An aspartate sits on a helix of the bacterial enzyme phosphoribosyl-ATP pyrophosphatase, with glutamates on one side and a patch of aromatic and leucine side chains on the other. Here a nanobody is modelled against that mixed surface. Everything said about structure and binding comes from computation, and none of it has been measured.

Target sequence: MNEKKDILERLSNLLIERKNHAGDSSYTAQLYNAGNEKILEKIKEESSELVEAGKAETVIKKEIVHEAADLWFHTMVLLAFNEINPLEILNELERREGVSGIEEKSRRS

Starting nanobody: QVQLQESGGGLVQPGGSLRLSCAASGTTDNLHSMGWYRQAPGKERELVASITFGILINYAESVEGRFTISRDNVKNTLYLQMNSLKPEDTAMYYCRDEKSRSWGQGTQVTVSS

Predicted complex (target, then binder):
Amino acid sequence: MNEKKDILERLSNLLIERKNHAGDSSYTAQLYNAGNEKILEKIKEESSELVEAGKAETVIKKEIVHEAADLWFHTMVLLAFNEINPLEILNELERREGVSGIEEKSRRS
Amino acid sequence: QVQLQESGGGLVQPGGSLRLSCAASGTTDNLHSMGWYRQAPGKERELVASITFGILINYAESVEGRFTISRDNVKNTLYLQMNSLKPEDTAMYYCRDEKSRSWGQGTQVTVSS
Repeated sequence: MNEKKDILERLSNLLIERKNHAGDSSYTAQLYNAGNEKILEKIKEESSELVEAGKAETVIKKEIVHEAADLWFHTMVLLAFNEINPLEILNELERREGVSGIEEKSRRS
Repeated sequence: QVQLQESGGGLVQPGGSLRLSCAASGTTDNLHSMGWYRQAPGKERELVASITFGILINYAESVEGRFTISRDNVKNTLYLQMNSLKPEDTAMYYCRDEKSRSWGQGTQVTVSS
């Protein structure tokens, strides 16, 4: 509970673990059972809610964080549904950070 | 908008058990993150137990091992099983939907001899 990055690892592991959990009636199980189209619909919905939170005449910071968290979660569900570890998002971001260093060396050669 | 209604509170002796229910109605297709809170007289409302995204469960230290949160997604009902009740558990118990930030009306739990 003391490590914020730990939450993404815990969510990712649970999303992978519970994908084929028979008898599970949780929200996540319902998404997996409904399939790809429902998951994509939720992503579109949460994206729209985040946009609306960002457009509000009076910006409420917690609403933006709330809607962003919902969007992140549903994106991770899409990844797990497609046999992709959701933590690959973090690996991709790290790759881009390291590419900046590698890119500089490659271009000099 | 979601409407939340708690039930199951009452008077119970120390060591006893109660099961609280929170029935949800209205717009319920986004009820994936919910919690139970409590407020004793003169104190701030505090989190007791939560289910986040339907898969992350957390408990306050004071109730861990004694209380169990669960959810029936078919009935859209959140539960709190409270065992080994103590006088310190006496409070008004509230159900909350974290996305809509809606609260129920509360149900009183009183633990005394």

Residues are numbered sequentially along each chain, without an antibody numbering scheme. The aspartate is the target's D70. At the outset, the binder's CDR2 loop lies on the hydrophobic patch, CDR1 meets the target's Y27, K42 and E45, and CDR3 offers positive charges to the acidic side. Each variant is built on, and compared with, the best design so far, called the template. Mutated positions always belong to the binder, and the residues they contact belong to the target.

## Variant 1: position 30

The first mutation is N to Y at position 30, in CDR1, where asparagine hydrogen-bonds to K42 and E45. Incorporating it is predicted to leave affinity about the same. The tyrosine gives up those bonds and packs on Y27, while the binder's N73 and R101 lose contacts. New packing may roughly offset the losses. The template stays.

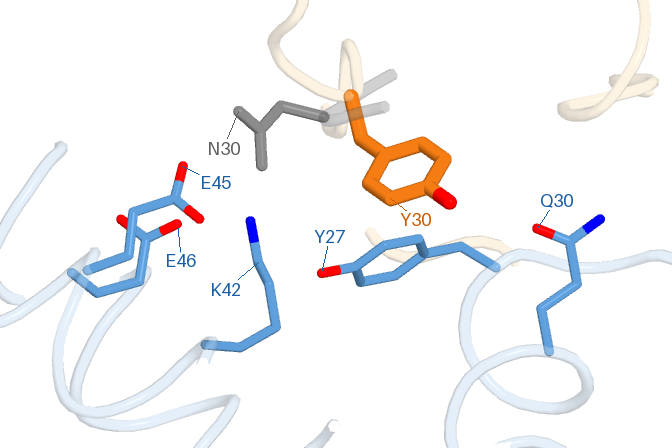
N to Y at position 30, with the old side chain gray, the new one orange, and target residues including Y27, K42 and E45 blue. Each close-up shows one of several predicted models, with close polar atoms joined by dashes; only those that persist from model to model count as bonds in the text.

## Variant 2: positions 29, 32 and 56

This variant combines D to F at position 29, H to F at position 32 and L to V at position 56. D29 grazes Y27, H32 rests against it, and L56 packs on I7, L11 and L14. The variant's predicted affinity decreases. No reliable pose emerges, so the loss cannot be traced to one mutation, and none is kept.

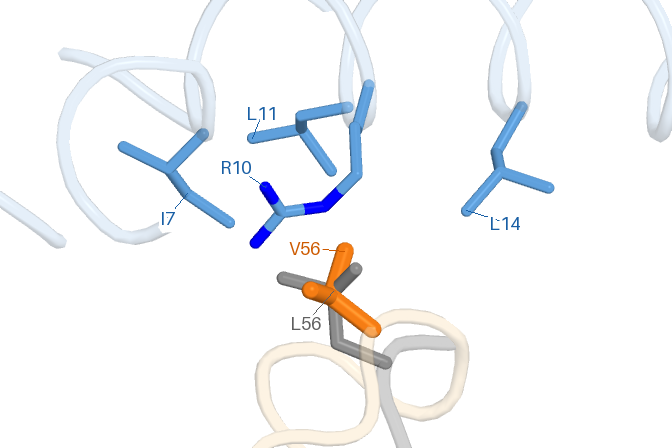
L to V at position 56, beside the target's I7, L11 and L14.

## Variant 3: positions 29, 55 and 99

The mutations are D to Q at position 29, I to E at position 55 and K to Q at position 99. D29 lies at the edge of Y27, I55 packs on L11, L14, L15 and R18, and K99 forms salt bridges with E46, E49, E67 and D70. This binder is expected to bind worse, and its placement is uncertain. Putting a charge among leucines and removing one from among carboxylates are both plausible costs. The template is unchanged.

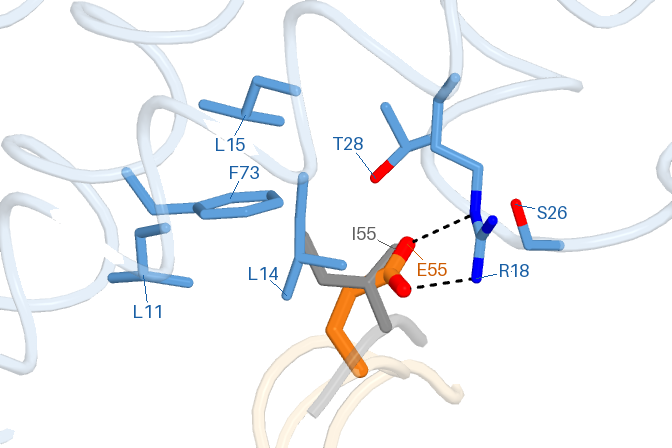
I to E at position 55, with the target's L11, L14, L15 and R18.

## Variant 4: position 53

Next comes F to W at position 53, in CDR2. The phenylalanine packs on D70 and F73, and its backbone hydrogen-bonds to the target's T28. Put simply, the mutation makes the modelled binder stick more tightly. Tryptophan keeps the backbone bond, packs on A69 and F73, and hydrogen-bonds to D70, while the binder's G54 gains a backbone bond to R18. A larger ring bearing an NH group probably suits this border between hydrophobic and acidic surface. The variant becomes the template.

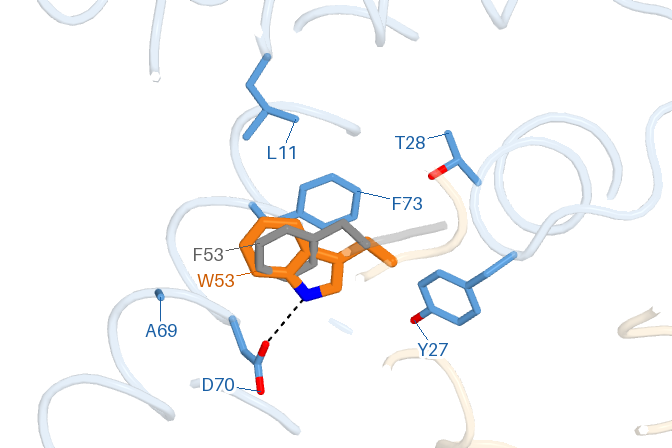
F to W at position 53, near the target's T28, A69, D70 and F73.

## Variant 5: positions 33, 52 and 100

Here the mutations are S to D at position 33, T to S at position 52 and S to T at position 100. None of the old residues touches the target steadily. What they do together is strengthen predicted binding. Only D33 reaches the target, brushing H66. Elsewhere, the binder's N30 bonds to E49, its N73 bonds to Q30 and its W53 packs on Y27, although K99 loses its salt bridges to E46 and D70. The benefit may be indirect, and no single mutation can claim it. All three are carried forward.

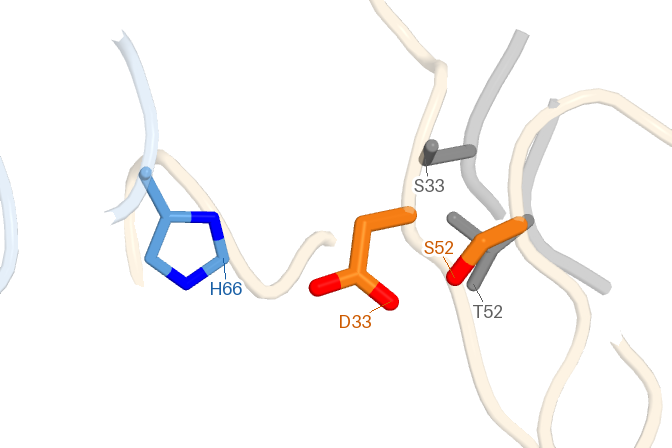
S to D at position 33 and T to S at position 52, with the target's H66.

## Variant 6: position 56

L to V at position 56 now appears alone, at a leucine that packs on L11 in this template. Its predicted effect is a probable impairment. Valine only skims L11 and L14, and despite some new contacts elsewhere, the binder's W53 loses packing on A69 and D70 and its G54 loses the bond to R18. The shorter side chain seems to seat CDR2 less well. Leucine stays.

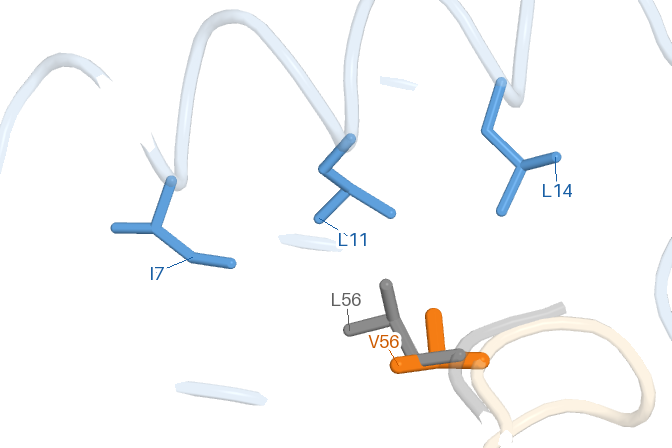
L to V at position 56, facing the target's I7, L11 and L14.

## Variant 7: position 53

The mutation is W to T at position 53. The tryptophan packs on Y27, A69, D70 and F73 and hydrogen-bonds to D70 and, through its backbone, the target's T28. Incorporating threonine is predicted to reduce affinity sharply. The complex has no dependable pose, probably because so small a side chain cannot fill the ring's space. Tryptophan is retained.

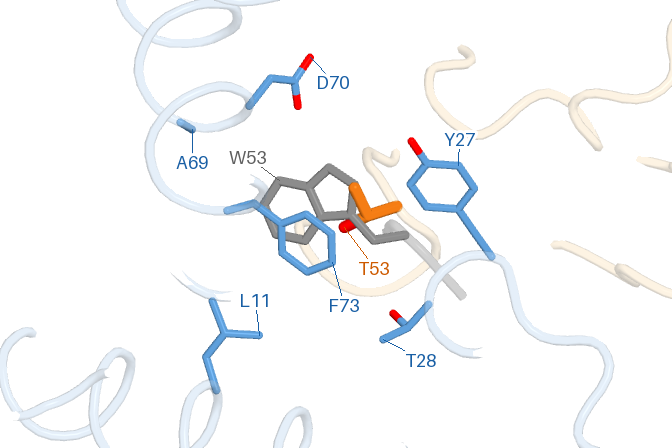
W to T at position 53, among the target's Y27, A69, D70 and F73.

## Variant 8: positions 32 and 55

This variant pairs H to Y at position 32 with I to L at position 55. H32 packs on Y27, and I55 on L14, L15, R18 and F73. The computed affinity increases. Y32 packs on Y27, D70 and H74 and hydrogen-bonds to E46 and D70, while L55 keeps the isoleucine's partners and adds the target's T28. The binder's W53 gains a backbone-to-backbone bond with that threonine, but loses its A69 packing and its bond to D70. Tyrosine's longer reach and leucine's different branching may both help, though their shares are unknown. This is the new template.

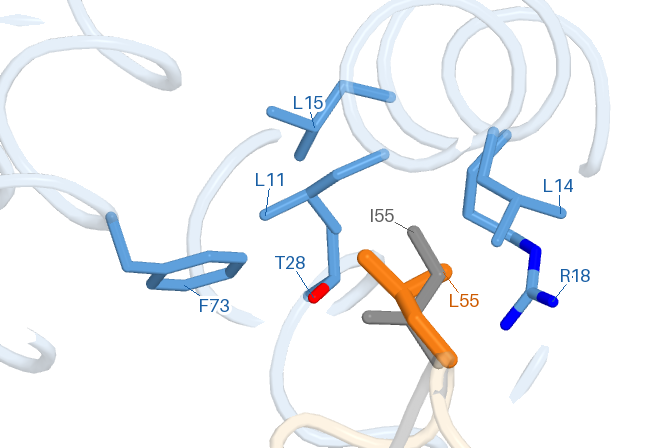
I to L at position 55, against the target's L14, L15, R18, T28 and F73.

## Variant 9: positions 33 and 99

The mutations are D to E at position 33 and K to Y at position 99. In this template both residues pack on H66, D33 also hydrogen-bonds to it, and K99 again pairs with E46, E49, E67 and D70. The binder is predicted to bind far worse, with no trustworthy pose. Losing the positive charge while extending a negative one probably suits this acidic surface poorly. Neither mutation is kept.

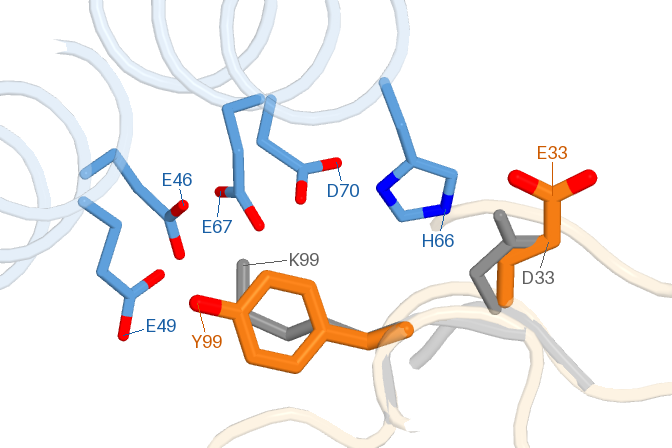
K to Y at position 99 and D to E at position 33, laid onto the template's pose beside the target's E46, E49, H66, E67 and D70.

## Variant 10: positions 54 and 55

G to F at position 54 accompanies L to E at position 55. The glycine backbone bonds to R18, and the leucine lies in the hydrophobic patch. Put simply, this binder is expected to stick much less tightly. It cannot be placed with confidence. A ring may crowd the loop, and glutamate again faces leucines, so either could be responsible. The template stands.

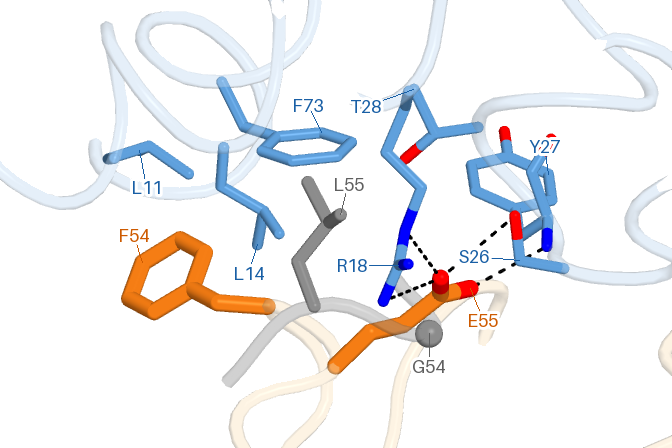
L to E at position 55 and G to F at position 54, near the target's L11, L14, R18 and F73.

## Variant 11: position 101

R to H at position 101 changes a CDR3 residue that forms a salt bridge with E63. What it does to modelled binding is weaken it. Histidine makes no lasting contact, and the binder's Y32 shifts toward K42 and E46 as both it and K99 lose bonds to D70. A shorter, mostly neutral side chain apparently cannot replace the long cation. Arginine stays.

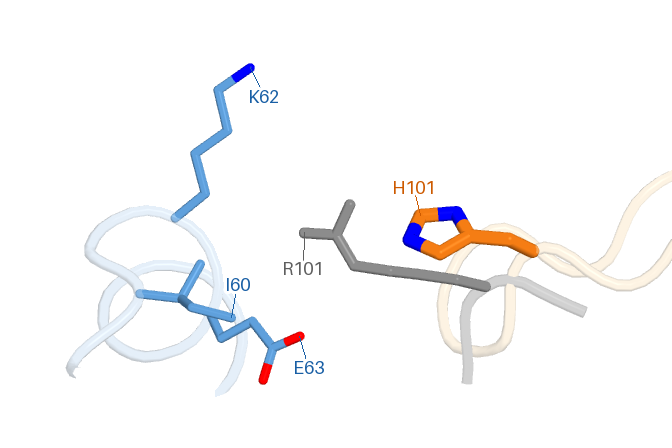
R to H at position 101, with the target's I60, K62 and E63.

## Variant 12: positions 32 and 53

The mutations are Y to H at position 32 and W to L at position 53. Both rings pack on Y27, with Y32 also bonding to E46 and D70 and W53 contacting F73. The prediction for the pair is a probable severe impairment, and no clear pose forms. Earlier templates accommodate H32, which casts suspicion on the leucine without isolating it. Both are discarded.

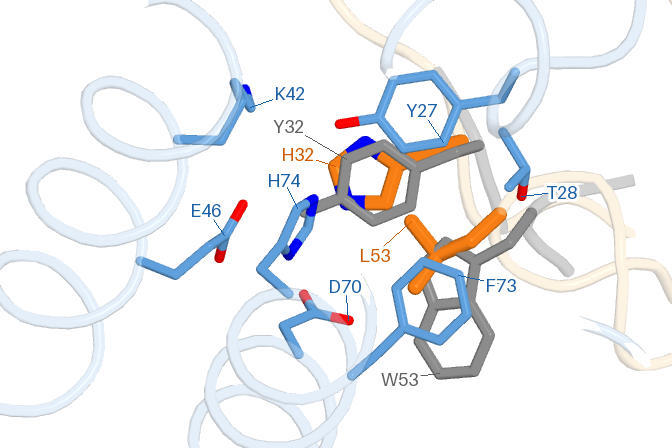
W to L at position 53 and Y to H at position 32, near the target's Y27, E46, D70 and F73.

## Variant 13: positions 33, 53 and 55

This variant carries D to N at position 33, W to F at position 53 and L to I at position 55. D33 bonds to H66, while W53 and L55 flank F73. Incorporating all three is predicted to reduce affinity greatly. The pose is unresolved, so contacts offer no explanation. F53 and I55 restore starting residues, which suggests that conservative changes can add up, though N33 may contribute. The template is unchanged.

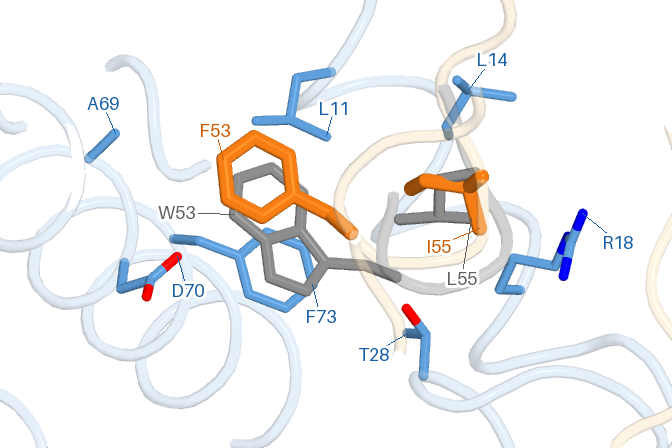
L to I at position 55 and W to F at position 53, with the target's L14, R18, D70 and F73.

## Variant 14: positions 32 and 53

Y to R at position 32 joins W to Y at position 53, replacing the rings that pack on Y27 and reach D70 and F73, respectively. The variant's computed affinity falls steeply. Yet R32 forms salt bridges with E46 and D70, and Y53 keeps the aromatic packing and bonds to D70. The cost may lie nearby: the binder's D33 loses its bond to H66 and sits close to the like-charged D70, and its N30 lets go of K42 and E45. The variant is set aside.

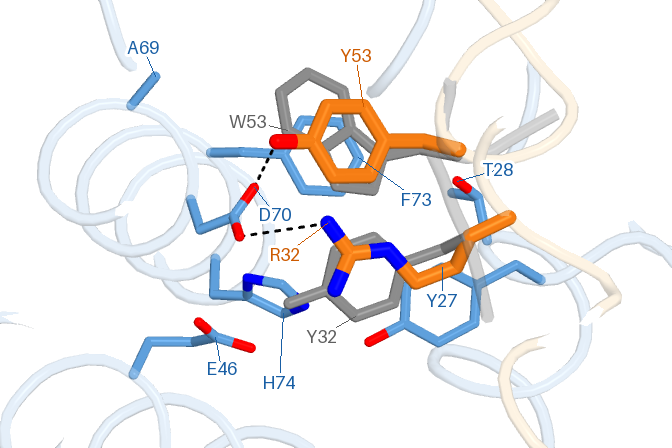
W to Y at position 53 and Y to R at position 32, beside the target's Y27, E46, D70 and F73.

## Variant 15: positions 53, 54 and 101

The mutations are W to R at position 53, G to M at position 54 and R to F at position 101. The old residues contact Y27 and F73, R18, and E63, respectively. This binder is expected to bind much worse, and no convincing complex appears. Lost ring packing, a crowded loop and a missing salt bridge could each contribute. None is carried forward.

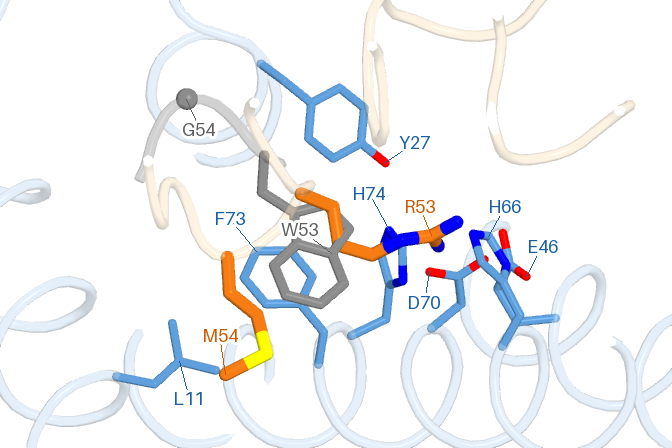
W to R at position 53 and G to M at position 54, laid onto the template's pose near the target's Y27, D70 and F73.

## Variant 16: positions 32 and 54

Y to L at position 32 is paired with G to A at position 54. The tyrosine bonds to E46 and D70, and the glycine backbone to R18. Put simply, predicted binding becomes far looser, without a settled pose. Leucine cannot supply the hydroxyl's bonds, and even a methyl group may strain a loop shaped around glycine. The template stays.

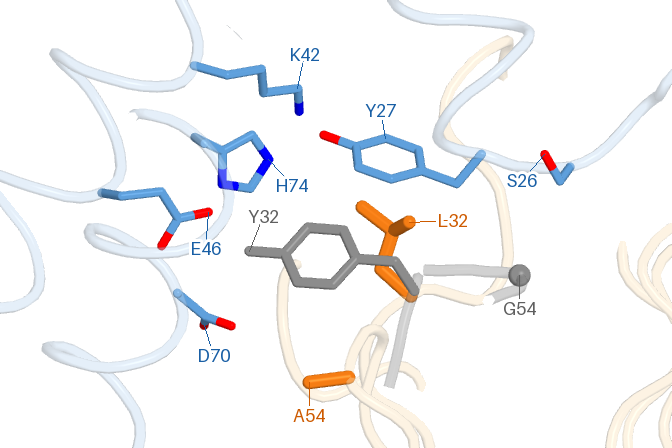
Y to L at position 32 and G to A at position 54, with the target's Y27, E46, D70 and H74.

## Variant 17: position 28

T to S at position 28 alters a CDR1 residue with no steady target contact. What it does to predicted binding is leave it about as is. Serine also stays clear of the target. The binder's N30 trades its bonds to K42 and E45 for packing on Y27, apparently at little cost, and its V74 leaves Q30. The template keeps threonine.

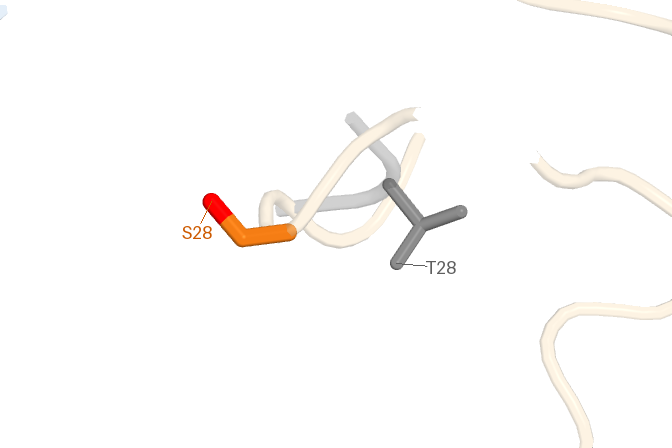
T to S at position 28, with the old binder laid onto the new pose and no target residue near enough to draw.

## Variant 18: positions 32 and 99

The mutations are Y to D at position 32 and K to W at position 99, where both old residues engage E46 and D70. The computed result is a probable large impairment. The binder shifts: D32 packs on Y27 and bonds to its backbone, W99 finds no steady partner, and the binder's N30 and D33 lose their previous hydrogen bonds. Adding an acid and removing a base probably disfavors the approach to the acidic patch. Neither is kept.

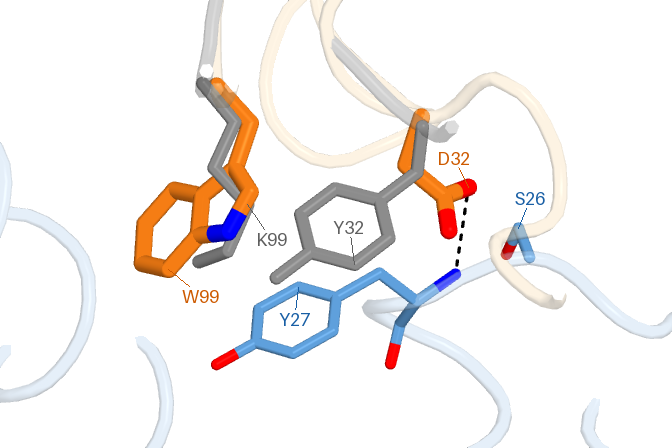
Y to D at position 32 and K to W at position 99, with the old binder laid onto the new pose near the target's S26 and Y27.

## What the target favors

The best design is variant 8, which carries Y32, D33, S52, W53, L55 and T100. It is predicted to bind far better than the starting nanobody, and its modelled interface is moderately confident.

Final nanobody: QVQLQESGGGLVQPGGSLRLSCAASGTTDNLYDMGWYRQAPGKERELVASISWGLLINYAESVEGRFTISRDNVKNTLYLQMNSLKPEDTAMYYCRDEKTRSWGQGTQVTVSS

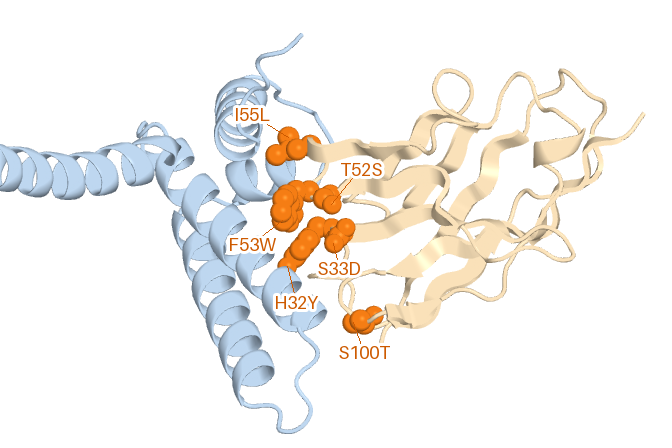
The final complex, with the target pale blue, the binder pale orange and the side chains that differ from the start as orange spheres.

On the hydrophobic side, the predictions favor a large aromatic residue at binder position 53, with tryptophan packing on the target's Y27 and F73. They favor leucine at 55 against L14 and L15, and leucine over valine at 56 against L11. Glycine at 54, whose backbone bonds to R18, is best left alone, although its replacements appear only in combinations.

On the acidic side, they favor tyrosine at binder position 32, joining ring packing with hydrogen bonds to E46 and D70, along with lysine at 99 among the carboxylates and arginine at 101 opposite E63. Aspartate at 33 meets H66, but its own contribution is not isolated. Binder positions 28 and 30 tolerate the substitutions tried.

The predictions argue against shrinking the hydrophobic side chains of CDR2, placing an acid at 32 or 55, and removing the positive charges of CDR3. New salt bridges alone do not ensure better predicted binding when neighboring contacts are lost.